# Mutating a minibinder against a TetR family regulator

A tyrosine on one of the target's helices lies at the middle of this binding site, with a leucine, a threonine and a phenylalanine nearby. The target is a TetR family transcriptional regulator from Streptococcus pseudoporcinus, and the binder is a helical minibinder of 72 residues.

Target sequence: MTDREGRRKHQIRETKDSFRQALFQLLEKQTLDQIRVSHLSEKAGYARRTFYRHYLGPEDILREEAEQLALYLFTSLAGLDNPSFGDFVEHFFTFWEKEKRFLQILWRNQLFSLVYSSWANHITGSPLVQKRQFKNSYQQAYVMGGMFHLLQAWVEKGCKDSPGQMRHITRQIIKGLHEVKE

Starting binder sequence: SDDDGLSSSERALYRAIAPEVKKLQKKAANADSQGDISDAVDELKDFLKDQLGLDDASDQELAQVLNKINNV

Co-folded model of the target and the binder:
Amino acid sequence: MTDREGRRKHQIRETKDSFRQALFQLLEKQTLDQIRVSHLSEKAGYARRTFYRHYLGPEDILREEAEQLALYLFTSLAGLDNPSFGDFVEHFFTFWEKEKRFLQILWRNQLFSLVYSSWANHITGSPLVQKRQFKNSYQQAYVMGGMFHLLQAWVEKGCKDSPGQMRHITRQIIKGLHEVKE
Amino acid sequence: SDDDGLSSSERALYRAIAPEVKKLQKKAANADSQGDISDAVDELKDFLKDQLGLDDASDQELAQVLNKINNV
């Protein structure tokens, strides 16, 4: 890779980071639909045309972040050594505990579905899917849908339960399902 | 499964790079901070792009490749 190519890629990354940080700051006080691209660009330190070189609108920044976080999460999950389901749950919530601000932004803006959409390309490589021998798409959808809705509930409750508490809660859910009759 | 739709040359390539992919996945799993996770994953992304010629690949495209590598 030439020095010019490396500088261009580095500059693109810096530009995107600046837009993302600016967007998160504006979302502390505004909803997504109130944000003007001109104001976002000014706050990021760039011209409006630079924004449109990368994005169609501010929501695309959130979508890009959700996709990046999904890659981080599922890469780290794939590195776990023979995890139990409890180990998986605890790692999952340990990861998201560090990303509370982003999840709360998505929740407030009715964009929490971006999280689940970002998982679609990762599911078959997950150690839960591979270890548990989930052979069909319904089993995979059930497990990942369950994890998504647990994450959503956790955010709705203010992200207060620790990863260890979520591990325990999930264990109790499984015990309850086993005891259901009819 | 063994019938993953890969050509024999694609399968051989994925098998050849799989140990380094797994090493970087373990680095991400063992990381103490979100920054260390992102560093390990960024290193993994650069490795895949270099080895597979995917310089313009999106994170979604890289995820699909990783699924294939993990299943080889």
């Amino acid at each position: 890779m030439t020095d010019r190519e490396g500088r261009r890629k580095h500059q693109i990354r810096e530009t995107k980071d600046s837009f993302r940080q600016a967007l998160f700051q504006l979302l502390e006080k505004q909803t997504l639909d109130q944000i003007r691209v001109s104001h976002l660009s000014e706050k990021a330190g760039y011209a409006r045309r630079t924004f449109y070189r990368h994005y169609l609108g501010p929501e695309d920044i959130l979508r890009e972040e959700a996709e990046q976080l999904a890659l981080y999460l599922f890469t780290s999950l794939a590195g776990l050594d023979n995890p139990s389901f409890g180990d998986f749950v605890e790692h999952f919530f340990t990861f998201w505990e560090k990303e509370k601000r982003f999840l709360q932004i998505l929740w407030r803006n009715q964009l929490f579905s971006l999280v689940y959409s970002s998982w679609a390309n990762h599911i078959t490589g997950s150690p839960l899917v591979q270890k548990r021998q989930f052979k069909n798409s319904y089993q995979q959808a059930y497990v990942m849908g369950g994890m998504f809705h647990l994450l959503q509930a956790w955010v709705e409750k203010g992200c207060k339960d620790s990863p260890g508490q979520m591990r325990h809660i999930t264990r109790q859910i499984i015990k309850g399902l086993h005891e259901v009759k009819e | 499964s063994d019938d993953d739709g890969l050509s024999s040359s694609e399968r051989a390539l994925y098998r050849a790079i799989a140990p380094e992919v797994k090493k970087l996945q373990k680095k991400a799993a063992n990381a103490d901070s979100q920054g260390d996770i992102s560093d390990a994953v960024d290193e993994l992304k650069d490795f895949l792009k270099d080895q597979l010629g995917l310089d313009d690949a999106s994170d979604q495209e890289l995820a699909q490749v990783l699924n294939k590598i993990n299943n080889v």

All structures and binding changes described here are computational predictions, not experimental observations.

Binder helix 1 runs along target T75 to L80, helix 2 covers target L71, Y72 and F95, and helix 3 reaches the target stretch from N121 to Q130. Mutations always refer to the binder. Each variant is made from the best design so far, and its mutations are carried forward only if predicted binding improves.

## Q25Y + A28Q + N67G

Binder Q25 rests on target T75 and A78, and binder A28 on target S76. Binder N67 hydrogen-bonds to target T124 and the backbones of N121 and G125. What happens when the first two grow and the third becomes glycine?

Prediction: Predicted affinity falls sharply. The model cannot place the binder with confidence, so the new contacts are unknown. Crowding at helix 1 and removal of the asparagine's hydrogen bonds are both plausible causes.

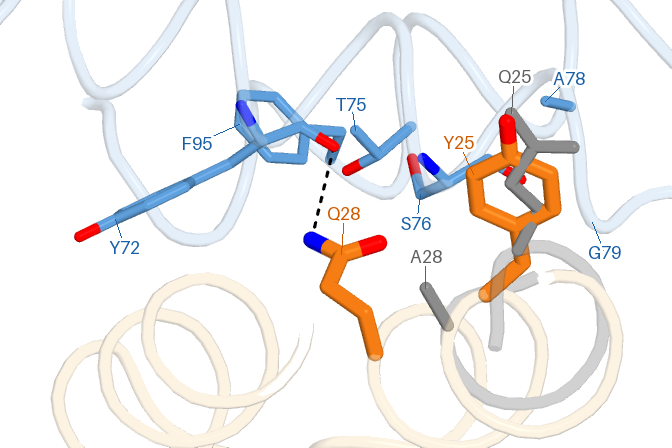
Q25Y + A28Q near target T75, S76 and A78, with old side chains in gray, new ones in orange and target residues in blue. Only one of the repeated predictions is pictured each time, with dashes for its possible hydrogen bonds; the text goes by what most predictions agree on, which may be fewer bonds.

## S38E + D42M

On binder helix 2, S38 lies against target Y72, which binder D42 only grazes. How do glutamate and methionine fare here?

Prediction: Predicted affinity is essentially unchanged. The glutamate still meets target Y72, and the methionine just brushes target R13. Neither seems to add much to the interface.

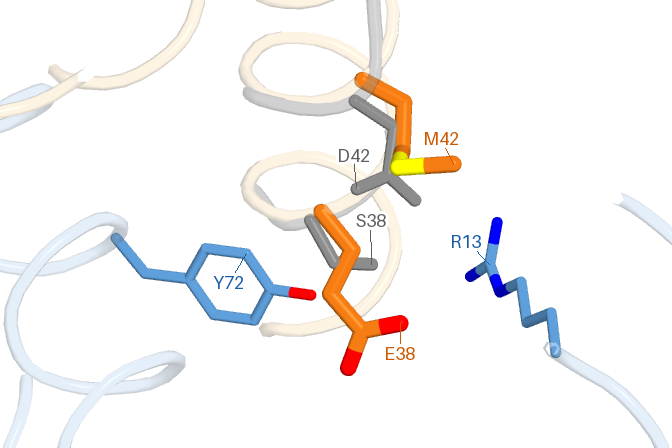
S38E + D42M with target R13 and Y72.

## A28M + D59E + Q60M

Binder A28 touches target S76. On binder helix 3, D59 leans on target L71 and Q60 hydrogen-bonds to target E67. What do two methionines and a longer acid do?

Prediction: The modelled interaction gets much weaker. Binder M28 covers target T75 and S76, E59 stays on target L71, and M60 turns to target N121. Binder D42 gains a salt bridge to target R13, but binder V41 loses target L71 and T75, and binder K45 also leaves L71. Added bulk may be lifting helix 2 away.

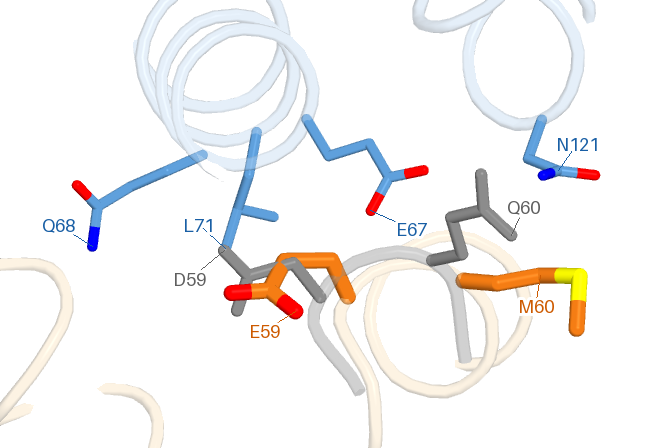
D59E + Q60M among target E67, Q68, L71 and N121.

## I37Q + Q60E + A63S

Binder I37 sits against target Y72 and F95, binder Q60 bonds to target E67, and binder A63 touches target N121 and H122. What if all three become more polar?

Prediction: This variant is predicted to bind worse. The glutamine keeps target F95 but trades Y72 for a hydrogen bond to S76, and the serine bonds to target H122. The glutamate lies close to target E67, another negative charge. Repulsion and poorer cover of the aromatic rings probably outweigh the new bonds.

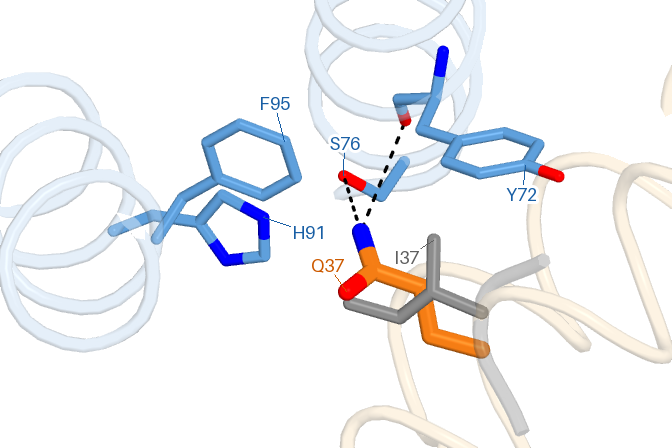
I37Q beside target Y72, S76, H91 and F95.

## Q34D + V41T

Binder Q34, early in helix 2, contacts target F95 and K98 and hydrogen-bonds to E99. Binder V41 nestles among target L71, Y72 and T75. How do aspartate and threonine compare?

Prediction: Predicted affinity decreases greatly. The aspartate forms a salt bridge with target K98 but also approaches the like-charged E99. Threonine keeps valine's neighbours while bringing a hydroxyl into a largely nonpolar spot. Either could account for the loss.

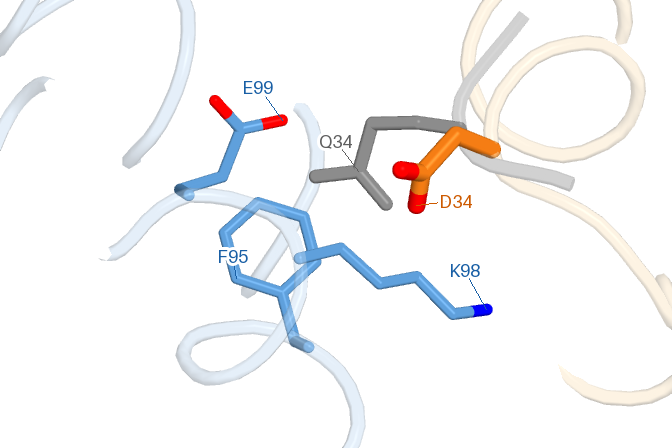
Q34D next to target F95, K98 and E99.

## I37L + A63G

Binder I37 contacts the rings of target Y72 and F95, while binder A63 meets target N121 and H122. What comes of moving a branch in the first and removing a methyl group from the second?

Prediction: Predicted affinity rises, and this becomes the best design so far. Leucine keeps both aromatic partners, and glycine only skims the target. Leucine may fit the rings more comfortably, or glycine may give helix 3 room. The contacts do not settle it, and some packing elsewhere is even lost.

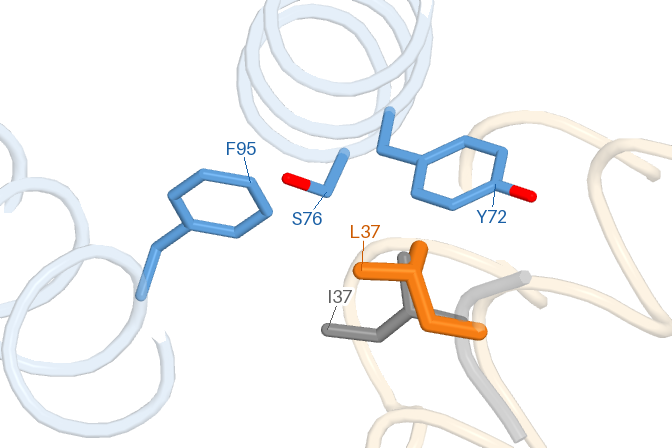
I37L with target Y72, S76 and F95.

## Q34H + K45V + Q64R

With L37 and G63 in place, binder Q34 touches target K98 and bonds to E99. Binder K45 grazes target L71, and binder Q64 hydrogen-bonds to target N121. What follows from histidine, valine and arginine?

Prediction: The variant is expected to be a much weaker binder. Histidine keeps the bond to target E99 but moves from K98 to Y72, and valine remains marginal. Arginine finds no lasting partner, so the lost bond to target N121 is a likely contributor.

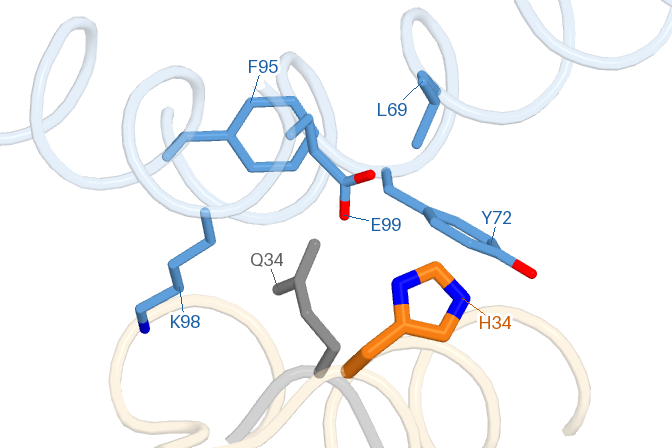
Q34H near target Y72, F95, K98 and E99.

## A29R + N70S

Binder A29 on helix 1 fits against target S76, G79 and L80. Binder N70 on helix 3 has a backbone hydrogen bond with target Q130. What do arginine and serine change?

Prediction: The modelled interaction gets weaker. Arginine keeps alanine's neighbours, while serine only brushes target G125 and Q130. The missing hydrogen bond may matter, as may the cost of confining a long, charged side chain.

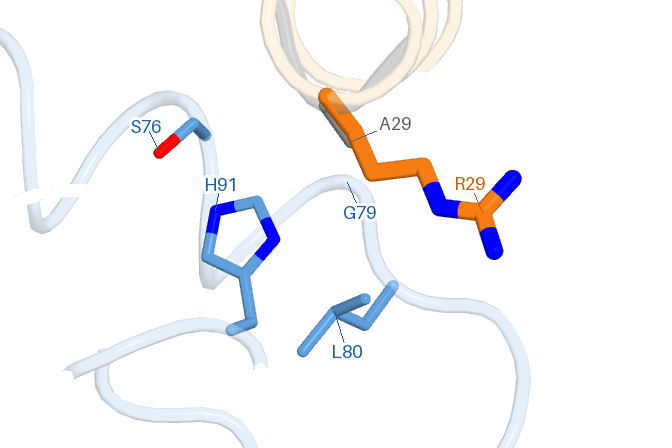
A29R beside target S76, G79, L80 and H91.

## S38A + K49Y + Q60A

Binder S38 touches target Y72, binder K49 has no stable target contact, and binder Q60 now rests on target N121. What is the effect of two alanines and a tyrosine?

Prediction: This variant is predicted to bind better, and all three mutations are carried forward. Binder A38 stays on target Y72, binder A60 scarcely reaches target E67 and N121, and the new tyrosine has no regular partner. A methyl group may suit the target ring, and trimming position 60 may remove a dispensable side chain, but neither effect is isolated.

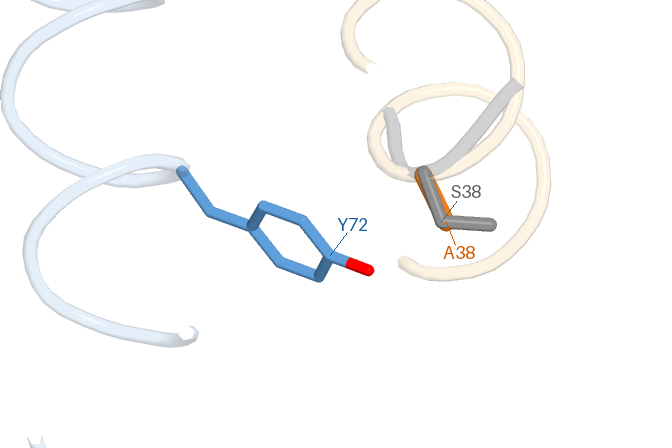
S38A against target Y72.

## A28F + K45H

Binder A28 now lies against target T75 and S76, and binder K45 is at the fringe of target L71. How does the design respond to a ring at each position?

Prediction: Predicted affinity falls steeply. Phenylalanine adds contact with target Y72, and histidine stays peripheral. However, binder A29 loses target L80, and binder Q34 loses target K98 and E99. The larger residue at 28 seems to displace its neighbours.

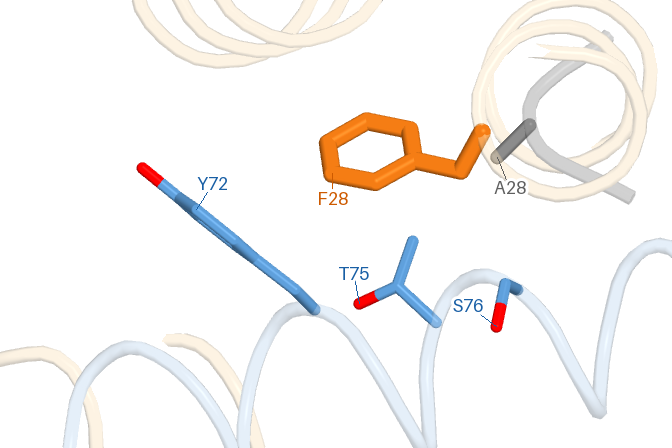
A28F with target Y72, T75 and S76.

## D59Y + L66V

On binder helix 3, D59 contacts target Q68 and L71, while L66 lightly touches target L71 and T75. What do tyrosine and valine bring?

Prediction: Predicted binding stays about level. Tyrosine spreads over target E64, E67 and Q68, bonding to Q68, and valine is out of steady contact. Binder N67 and N71 each lose a bond to the target backbone, which may cancel the gain.

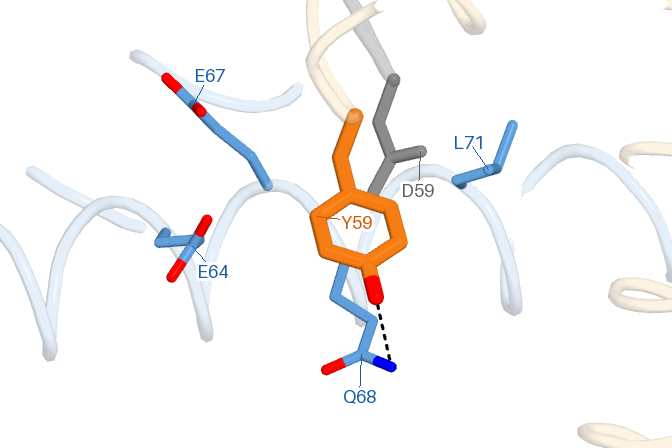
D59Y among target E64, E67, Q68 and L71.

## K22E + A28N + L37Y

Binder K22 hydrogen-bonds to the backbone of target A78. Binder A28 meets target T75 and S76, and binder L37 meets target Y72 and F95. What results from a charge reversal and two larger side chains?

Prediction: The modelled interaction gets far weaker, and no reliable binding arrangement emerges. Glutamate cannot donate lysine's hydrogen bond, and the other two may be too bulky, though there are no contacts to check this against.

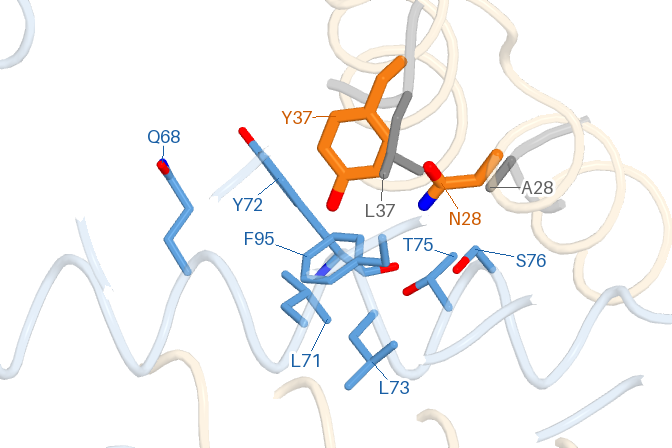
L37Y + A28N, with the variant laid onto the earlier design's pose, near target Y72, T75, S76 and F95.

## Q25L + N71F

Binder Q25 touches target A78. Binder N71, late in helix 3, hydrogen-bonds to target Q130 and the backbone of T124. What if both amides become hydrophobic?

Prediction: Predicted affinity decreases by a wide margin. Leucine contacts target T75 and A78, but phenylalanine has no settled partner. Binder K22 and N70 also lose their hydrogen bonds, suggesting that both ends of the interface loosen.

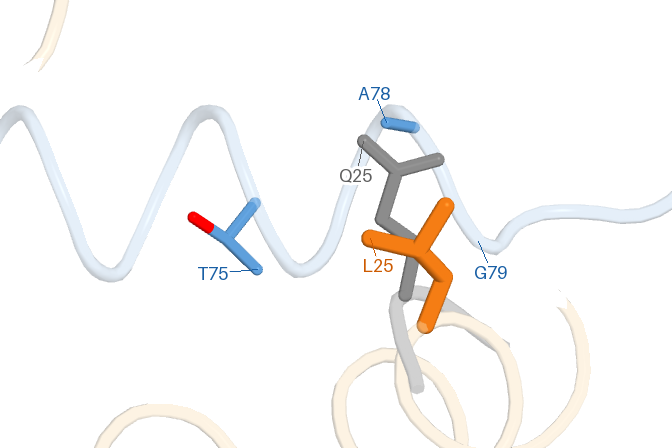
Q25L beside target T75, A78 and G79.

## S33Y + Q34K + L44I

Binder S33, in a loop, grazes target K98. Binder Q34 rests on that lysine and bonds to target E99, and binder L44 just reaches target T75. How do tyrosine, lysine and isoleucine perform?

Prediction: The variant is predicted to bind much worse. The new lysine forms salt bridges with target E65 and E99, while the other two remain marginal. These contacts do not explain the result, although salt bridges need not repay the cost of stripping water from their charges.

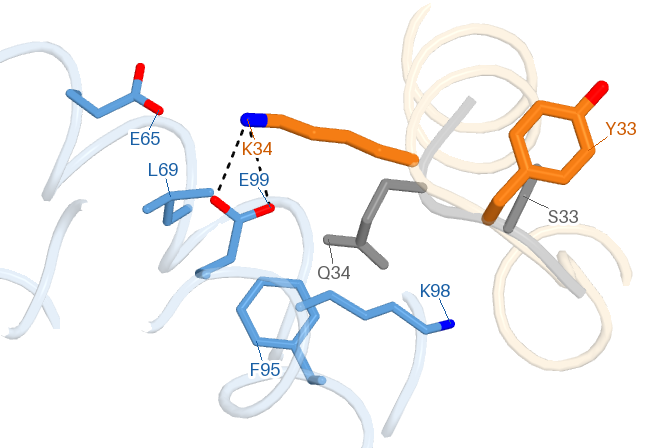
Q34K + S33Y near target E65, K98 and E99.

## A60N + Q64V

Binder A60 makes only faint contact with target E67 and N121, and binder Q64 hydrogen-bonds to N121. What happens when position 60 gains an amide and position 64 gives one up?

Prediction: Predicted affinity holds roughly steady. Asparagine bonds to target E67, and valine rests on target N121 without a hydrogen bond. One bond may be compensating for the other.

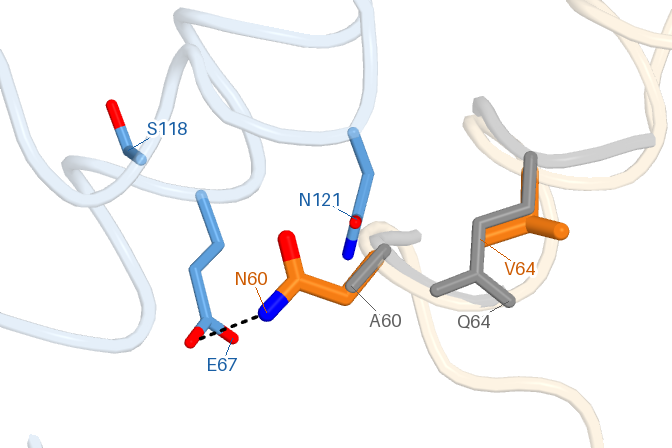
A60N + Q64V with target E67, S118 and N121.

## D59E + Q64R

Binder D59 lies on target Q68 and L71, and binder Q64 engages target N121. What does lengthening both side chains do?

Prediction: A far weaker binder is expected. Neither new residue keeps a stable contact, the binder shifts on the target, and binder K22 and N67 lose bonds to the backbone of target A78 and N121, respectively. Both mutations appeared in earlier large losses, which suggests that they fit helix 3's interface poorly.

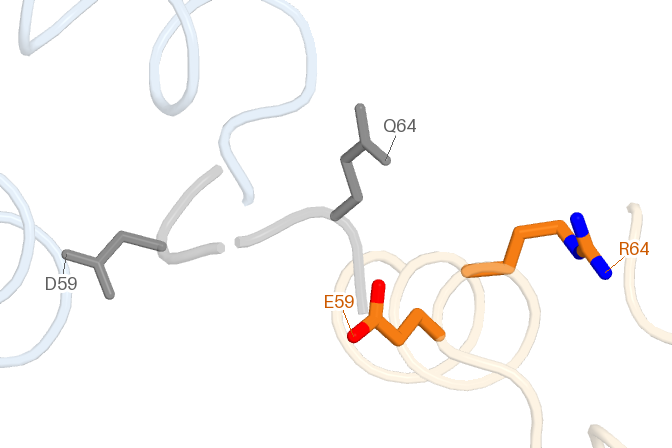
D59E + Q64R, with the old binder laid onto the new pose and no target residue close enough to be drawn.

## V41I + L44F

Binder V41 contacts target L71, Y72 and T75, and binder L44 skims that same threonine. What does more hydrophobic bulk on helix 2 do?

Prediction: Predicted affinity falls a long way. Isoleucine keeps target Y72 and T75 but loses L71, while phenylalanine settles against T75. The extra volume may disturb a close fit, either with the target or within the binder.

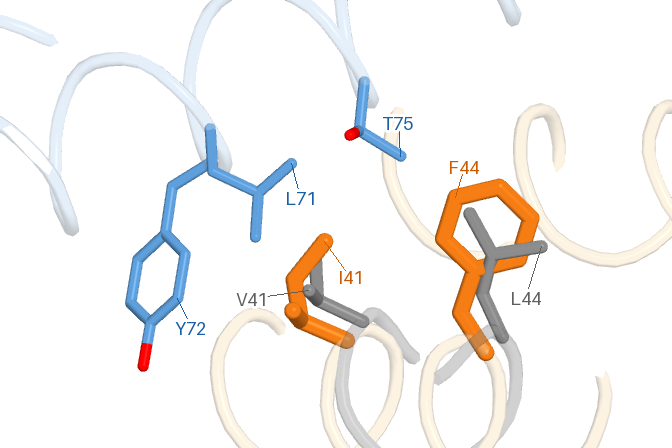
V41I + L44F against target L71, Y72 and T75.

## L37V + D55K

Binder L37 spans target Y72 and F95, and binder D55, in a loop, has a backbone hydrogen bond with target K9. How do a shorter branch and a reversed charge fare?

Prediction: The modelled interaction is about as strong as before. Valine keeps only target Y72, and lysine forms a salt bridge with target E5. Gains elsewhere, including a backbone bond between binder Q64 and target N121, may offset the lost packing.

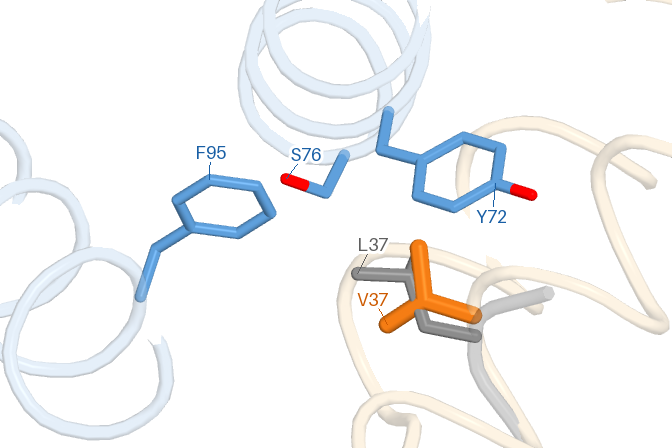
L37V beside target Y72, S76 and F95.

## I37L + S38A + K49Y + Q60A + A63G

The best design overall combines I37L + A63G with S38A + K49Y + Q60A. It is predicted to bind better than the starting design, and its interface is modelled with confidence.

Final binder sequence: SDDDGLSSSERALYRAIAPEVKKLQKKAANADSQGDLADAVDELKDFLYDQLGLDDASDAELGQVLNKINNV

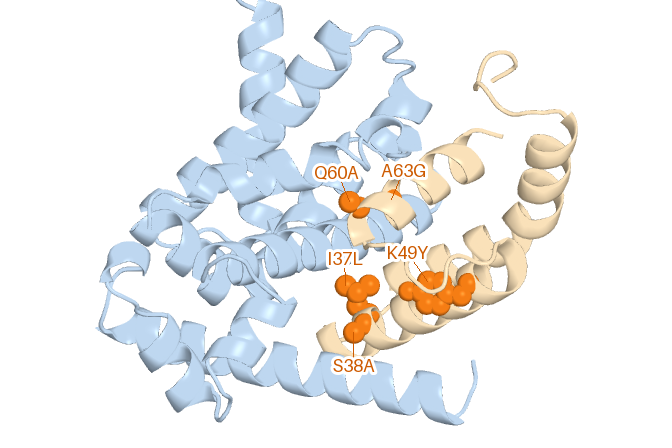
The whole final complex, with the target in pale blue, the binder in pale orange and the side chains that differ from the start as orange spheres.

## What this target wants from a binder

Every variant combines mutations, so preferences at single positions are inferences. At the centre, the predictions favor modest nonpolar side chains around target Y72: leucine at binder position 37, which also reaches target F95, alanine at 38 and valine at 41. Valine appears tolerable at 37. Glutamine or tyrosine there, and threonine or isoleucine at 41, accompany weaker predicted binding.

The predictions also favor small residues at binder positions 28 and 29, and every enlargement of A28 comes with a large loss. Alanine at 60 and glycine at 63 belong to the improved variants, though asparagine also appears acceptable at 60.

Around this centre, the favored design keeps hydrogen bonds from binder K22 to target A78, from binder Q34 to target E99, and from binder Q64, N67, N70 and N71 to the target stretch between N121 and Q130. The predictions argue against replacing binder Q25, Q34, N67 or N71, placing arginine at 64 or glutamate at 59, or pointing an acid at target E67 or E99. An added salt bridge or a wider contact does not by itself mean higher predicted affinity.